User: The target is a Bacterial Pleckstrin homology domain-containing protein from Capnocytophaga ochracea.

Target sequence: MKDIDSITLVNELPKFVLRTNGFDVGIIKKGFFKTEKGDVYKLSLRVNTKPYIKIYHSKNQILFLNYGDSIQTLQLFNNIKTHMK

Starting nanobody, numbered sequentially: QVQLQESGGGLVQPGGSLRLSCAASGSDFVYYAMGWYRQTPGNQRELVATIDILGKINYADSLKGRFTISRENAENTVYLQMNSLKPEDTAIYYCKYEYGYTPRGPIDYWGQGTQVTVSS

Backbone model:
Amino acid sequence: MKDIDSITLVNELPKFVLRTNGFDVGIIKKGFFKTEKGDVYKLSLRVNTKPYIKIYHSKNQILFLNYGDSIQTLQLFNNIKTHMK
Amino acid sequence: QVQLQESGGGLVQPGGSLRLSCAASGSDFVYYAMGWYRQTPGNQRELVATIDILGKINYADSLKGRFTISRENAENTVYLQMNSLKPEDTAIYYCKYEYGYTPRGPIDYWGQGTQVTVSS
């Protein structure tokens, strides 16, 4: 069940100290990443393409994602917004 | 942690012009939906103009042609050019900034408002 609590656009990712699961190849990050504070976030993105979509799921699950360019990411954001209901 | 700073209000004669600005500051400078609303005593805030994250503009029908919203992305600032001002345009003008959405609606911030007074 995809229960989305909220979505936002952000220009910066948290700093990650550990990849716990997934892969990190060049500019592509996919999987689970741990911050210095101990938070674990899911990523599916290219780090060189801003902004990023931050999705807050129920039970404090957070996903960061983007598309191939900023316009596509903004269009995706609007699509998610429209279908959150 | 977004802070909105409105400026450009004041006293102006009928037929005059004013340009309001609203600068958003905080830790994240991303594309945002922004807009202007206004309120007179005893009334609800009413829409003046909005601009969404993709740049689509919407105006209140009664104000179309006299007011122009624009956005400077490099400065994260939205402007409202108000021409041909009339006494009924006297109001507190509020900047609004939408930075996210829930299933119930937008997550937004409001400025503290700037007074526009049109008096003969």

Advisor: Every structure and effect described here rests on computational prediction, not measurement.

User: Round 1 is D28F+Y101L+P103L. In the binder's CDR3, Y101 packs against target F77 and K81 and forms a backbone hydrogen bond with I7, while P103 meets target M84. D28 in CDR1 has no steady partner. Would this be expected to make a poorer binder?

Advisor: Yes, a far poorer one is predicted. No reliable pose emerges, so contacts cannot explain why.

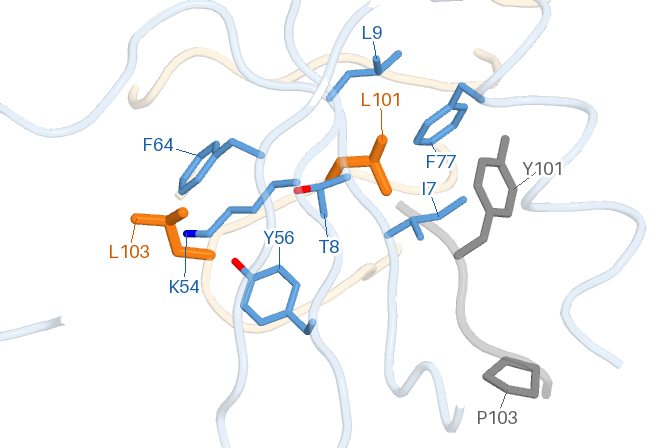
Y101L+P103L overlaid on the parent's pose near target I7 and F77, with old side chains gray, new ones orange and target residues blue. Only one of the repeated predictions is pictured each time, with dashes for its possible hydrogen bonds; the discussion ignores those that don't recur across predictions.

User: I53 in CDR2 lies against target helix residues L74, F77 and N78. Is I53Y predicted to be tighter or looser?

Advisor: Tighter, as modelled, and it becomes the parent. Y53 covers target L74 and Q75, binder Y32 takes over F77 and N78, and binder S27 hydrogen-bonds to target N11. The larger ring may shift the loops into a better fit.

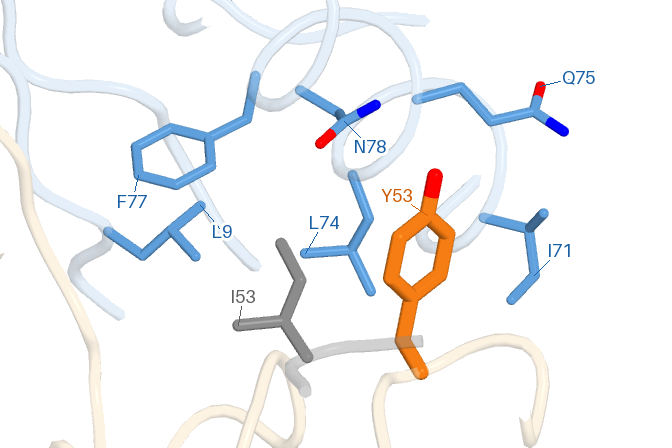
I53Y beside target L74, Q75, F77 and N78.

User: Binder Y31 grazes target L74, G100 skims target I7, T8 and F77, and Y101 bridges strand and helix. Is modelled binding better after Y31P+G100S+Y101P?

Advisor: No, it is predicted to be much worse. P31 loses contact and S100 stays marginal, though P101 keeps tyrosine's partners. Two rigid prolines may strain the loops.

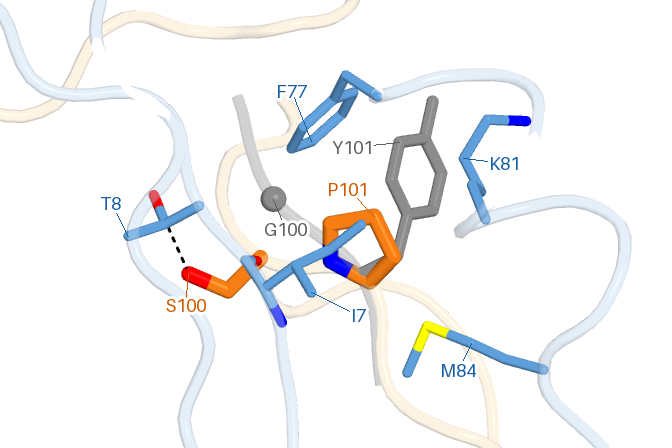
Y101P+G100S near target I7, T8, F77 and K81.

User: Y53I+Y99E+G100V alters the helix-facing Y53, the small G100, and Y99 in CDR3, which rests on target T8 and pairs backbones with L9. Would weaker binding be expected?

Advisor: Yes, far weaker binding is predicted, with no dependable pose. Undoing I53Y probably contributes, though the three effects are inseparable.

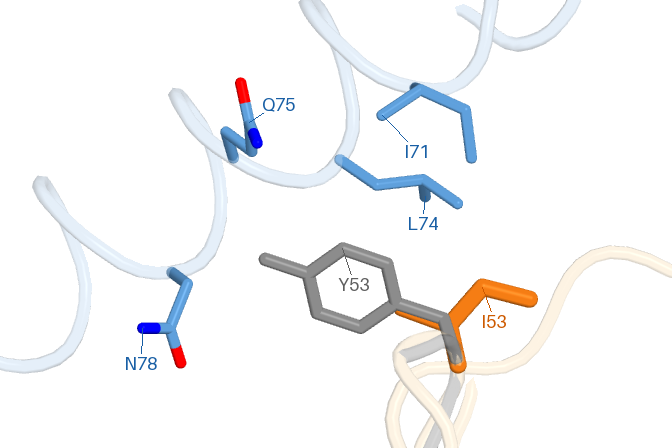
Y53I overlaid on the parent's pose near target L74 and Q75.

User: Binder D28 brushes target N11 and E12, T102 brushes target D5, S6 and M84, and Y53 covers the helix. Would you expect D28R+Y53H+T102A to destabilise the complex?

Advisor: Yes, that is the prediction. A102 gains packing on target S6, but R28 and H53 lack steady partners. Losing tyrosine's helix contact may be the cost.

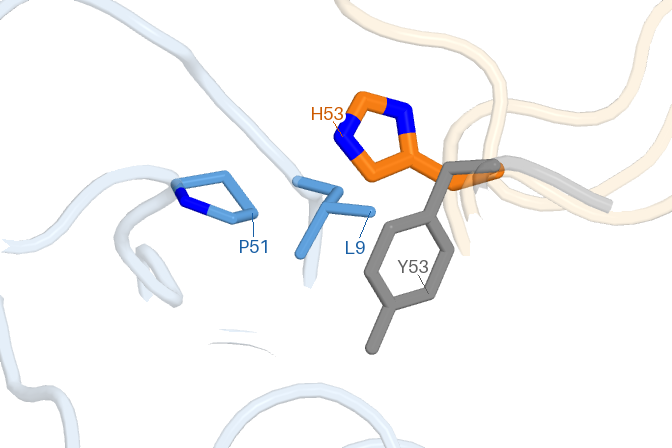
Y53H, with the parent overlaid on the new pose, near target L9 and P51.

User: Binder S27 bonds to target N11 through a backbone hydrogen bond, while Y53 and Y101 lean on the helix. How does S27G+Y53H+Y101K look?

Advisor: Very poor: predicted binding deteriorates sharply, leaving no trustworthy pose. One possibility is that the new lysine repels target K81.

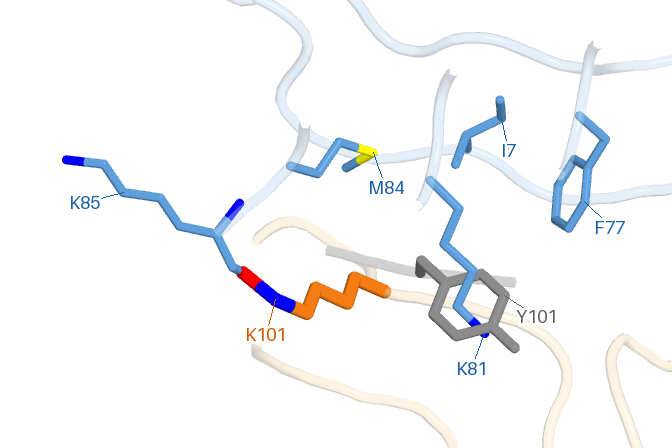
Y101K with target F77, K81 and K85.

User: Binder Y32 contacts target L9 and F77 and hydrogen-bonds to N78 and K81. Y99 lines the target strand, which I107 only grazes. Suppose Y32T+Y99V+I107T were present: would a poorer binder be expected?

Advisor: Yes, poorer in the model. T32 keeps only target F77, V99 hardly reaches T8, and T107 has no steady contact. The shorter side chains probably leave the interface underfilled.

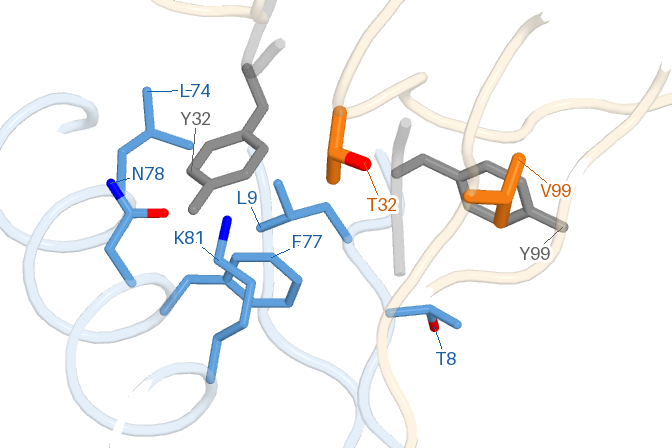
Y32T+Y99V near target T8, L9, F77 and N78.

User: V30 in CDR1 sits against target L9 and P51, while Y32 and Y53 hold the helix. Is V30Q+Y32M+Y53T modelled as tighter or looser than the parent?

Advisor: Looser, by prediction. Q30 disengages, and M32 keeps target L9 and F77 without tyrosine's hydrogen bonds. T53 bonds to target N78, apparently too little compensation.

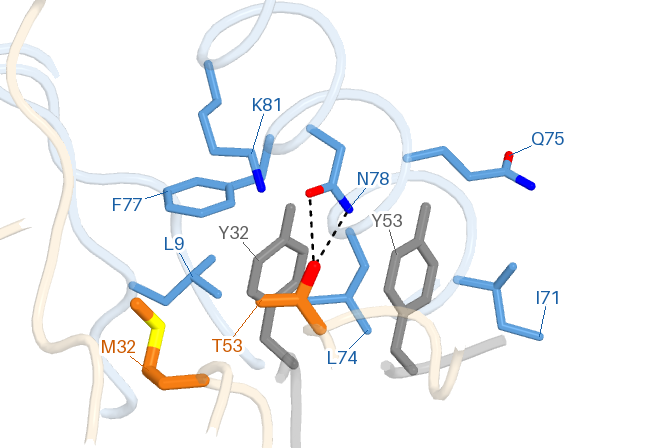
Y32M+Y53T near target L9, L74, F77 and N78.

User: Binder Y99, Y101 and P103 rest on target T8, F77 and M84, respectively. Is predicted binding better after Y99M+Y101F+P103L?

Advisor: No, computed binding is far worse. L103 adds a backbone bond to target D5 and F101 keeps tyrosine's partners, but M99 loosens from the strand and binder Y32 loses its bond to target K81. Those losses may outweigh the gain.

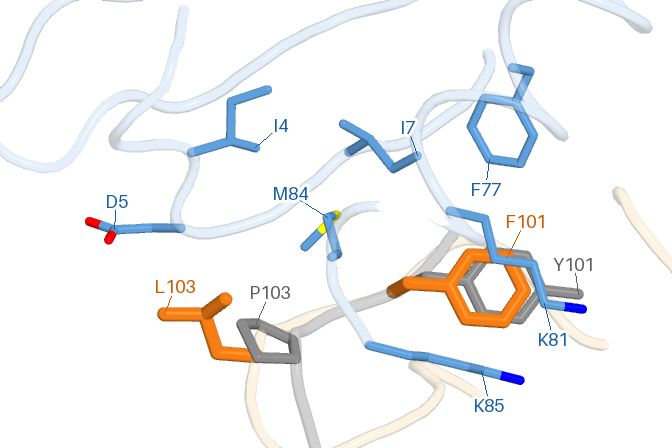
Y101F+P103L near target D5, F77, K81 and M84.

User: Y101R+T102I+I107F replaces the tyrosine on target F77 and K81, plus two lightly touching CDR3 residues. Is weaker binding predicted?

Advisor: Yes, much weaker binding is expected. No convincing pose forms, so repulsion between arginine and target K81 is only a guess.

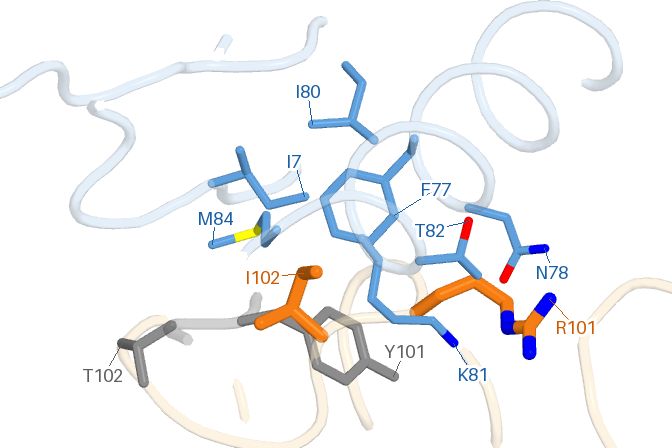
Y101R+T102I overlaid on the parent's pose near target F77, K81 and M84.

User: Y53W+Y99W+Y101W enlarges three tyrosines that meet the target's helix and strand. Would you expect destabilisation?

Advisor: Yes, severe destabilisation is predicted. W99 keeps its contacts, but W53 loses target Q75, W101 trades target F77 for I7 and M84 packing, and both bonds to target N11 disappear. Tryptophan may be too bulky at one or more sites.

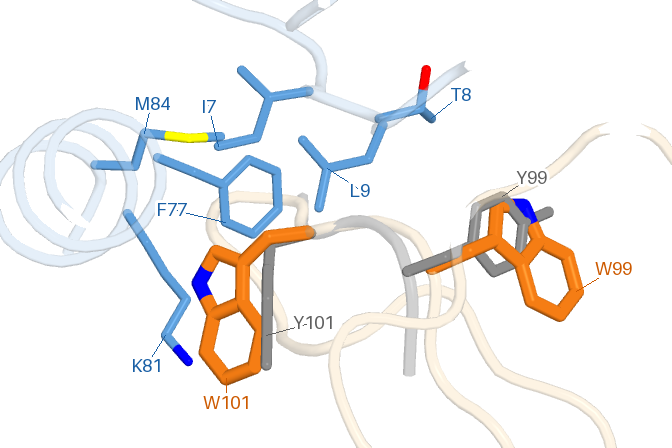
Y101W+Y99W near target I7, T8, F77 and M84.

User: F29 in CDR1 has a backbone hydrogen bond to target N11, while Y101 and P103 cover target F77, K81 and M84. How does F29Y+Y101F+P103F look?

Advisor: Poor; modelled binding deteriorates. Y29 loses contact, F101 slides from target F77 toward M84 and K85, and F103 makes only glancing contacts. Binder Y32 also loses both hydrogen bonds, suggesting a poorer fit along the helix.

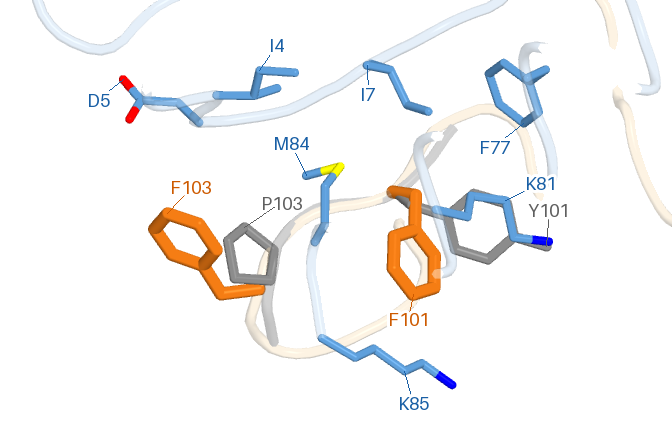
Y101F+P103F near target F77, K81, M84 and K85.

User: Suppose V30I alone were present, enlarging the valine on target L9 and P51. Would the binder be expected to be poorer?

Advisor: No, it is predicted to be about as good, and the parent stays. I30 additionally reaches target V10 and N11, so the extra carbon seems to fit without adding much.

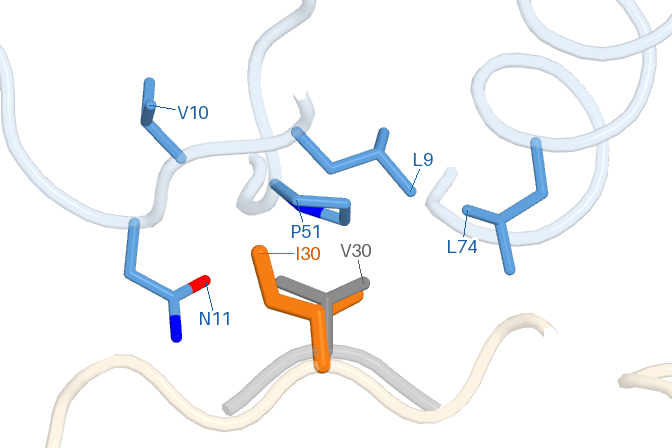
V30I beside target L9, V10, N11 and P51.

User: L54 in CDR2 has no steady target contact in the parent. Is L54V modelled as tighter or looser?

Advisor: Neither; predicted affinity is about the same, and leucine stays. V54 also lacks a partner, which probably explains the indifference.

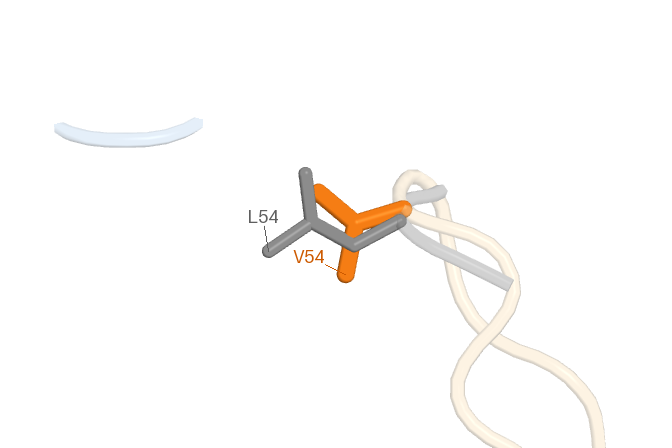
L54V, with no target residue near enough to draw.

User: Binder Y32 grips the target's strand and helix, while G100 and T102 touch only lightly. Is computed binding better after Y32H+G100Y+T102A?

Advisor: No, the prediction is far worse, with no reliable pose. Histidine may fall short of tyrosine's partners, or a ring replacing glycine may crowd the strand.

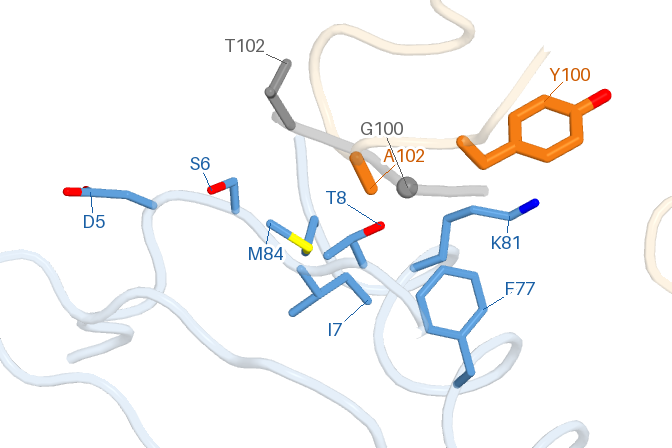
T102A+G100Y near target S6, I7, T8 and F77.

User: V30L+Y53G+Y101F changes the residues on target L9, L74 and F77, respectively. Would weaker binding be expected?

Advisor: Yes, weaker binding is predicted. F101 preserves tyrosine's contacts, but L30 disengages and G53 scarcely reaches target L74. Lost packing at those two binder positions is a plausible cause.

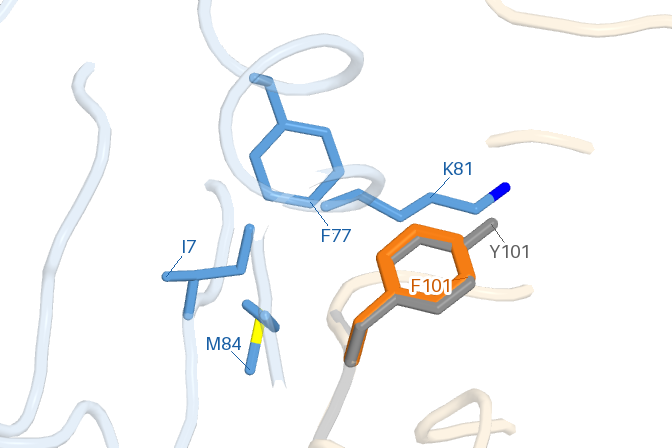
Y101F near target I7, F77, K81 and M84.

User: Y101D alone replaces the ring lying on target F77 and K81. Would you expect it to destabilise the complex?

Advisor: Yes, greatly, according to the prediction. D101 keeps the backbone bond to target I7 and still touches K81, but loses F77, and both bonds to target N11 vanish. A negative charge near lysine apparently cannot replace aromatic packing.

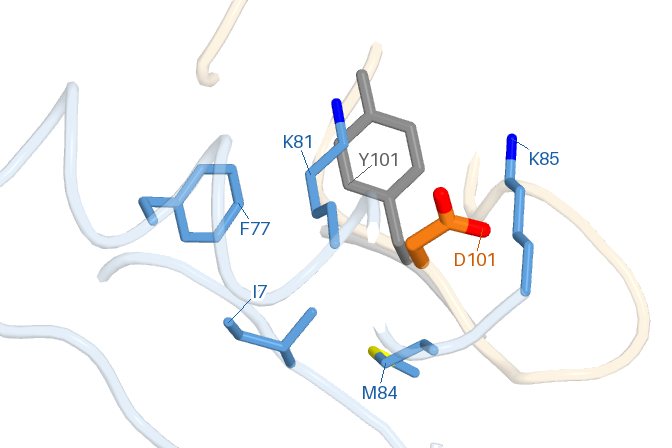
Y101D near target I7, F77 and K81.

User: Binder S27 and F29 both bond to target N11, and G100 skims the strand. How does S27K+F29W+G100V look?

Advisor: Poor; predicted binding declines. K27 and W29 merely brush the target, while V100 packs against target T8. CDR1 gains other backbone bonds, but binder Y32 and Y99 lose their hydrogen bonds, perhaps because added bulk displaces the loops.

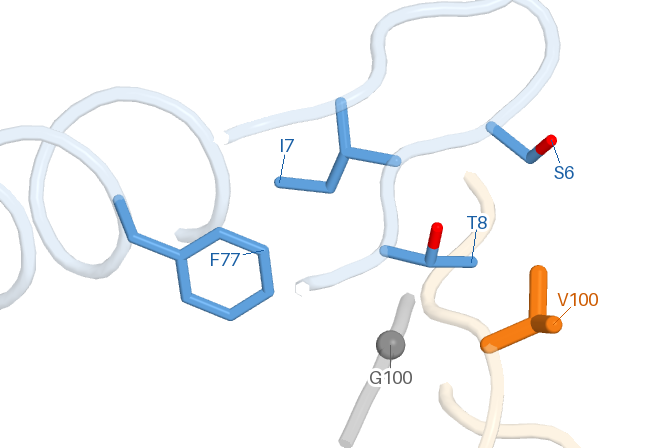
G100V near target I7, T8 and F77.

User: Binder V30 touches target L9 and P51, A33 in CDR1 has no steady partner, and Y99 lines target T8 and L9. Suppose V30I+A33V+Y99H were present: would a poorer binder be expected?

Advisor: No, a better one is predicted, and all three substitutions are kept. I30 contacts target L9, V10 and N11, H99 stays on target T8, and V33 has no steady contact. Several hydrogen bonds disappear, so contacts do not readily explain the gain. V30I alone is neutral, which points to A33V, Y99H or the combination.

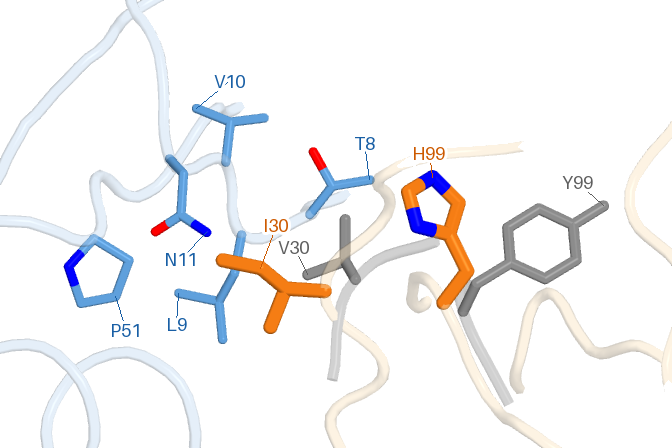
V30I+Y99H, with the parent overlaid on the new pose, near target T8, L9, V10 and N11.

User: Which design is best overall?

Advisor: V30I+A33V+I53Y+Y99H has a confidently modelled interface and is predicted to bind far better than the start.

Its sequence: QVQLQESGGGLVQPGGSLRLSCAASGSDFIYYVMGWYRQTPGNQRELVATIDYLGKINYADSLKGRFTISRENAENTVYLQMNSLKPEDTAIYYCKYEHGYTPRGPIDYWGQGTQVTVSS

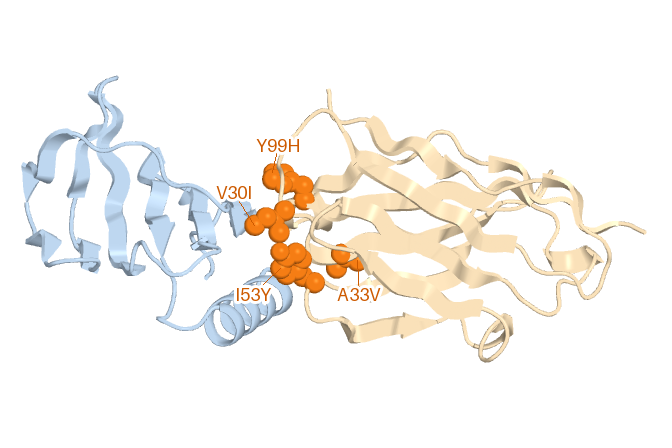
The final complex, with the target pale blue, the binder pale orange and side chains that differ from the start as orange spheres.

User: What does this target want from a binder?

Advisor: The predictions favor covering both its strand around I7 to V10 and its helix from L74 to K81. Binder Y101 bridges them, pairing backbones with target I7 and laying its ring on F77 and K81. Binder Y32 also spans both, while tyrosine at 53, beside L54 on target L74, outperforms isoleucine. Along the strand, binder position 30 suits valine or isoleucine and 99 suits histidine or tyrosine. Binder P103 covers target M84.

They disfavor aspartate at 101 most clearly. Every variant replacing binder Y101, Y32 or G100 fares worse, although nearly all carry several substitutions, so individual blame is uncertain. They also caution against shrinking the helix-facing rings or enlarging several at once, and against assuming that extra contacts mean improvement.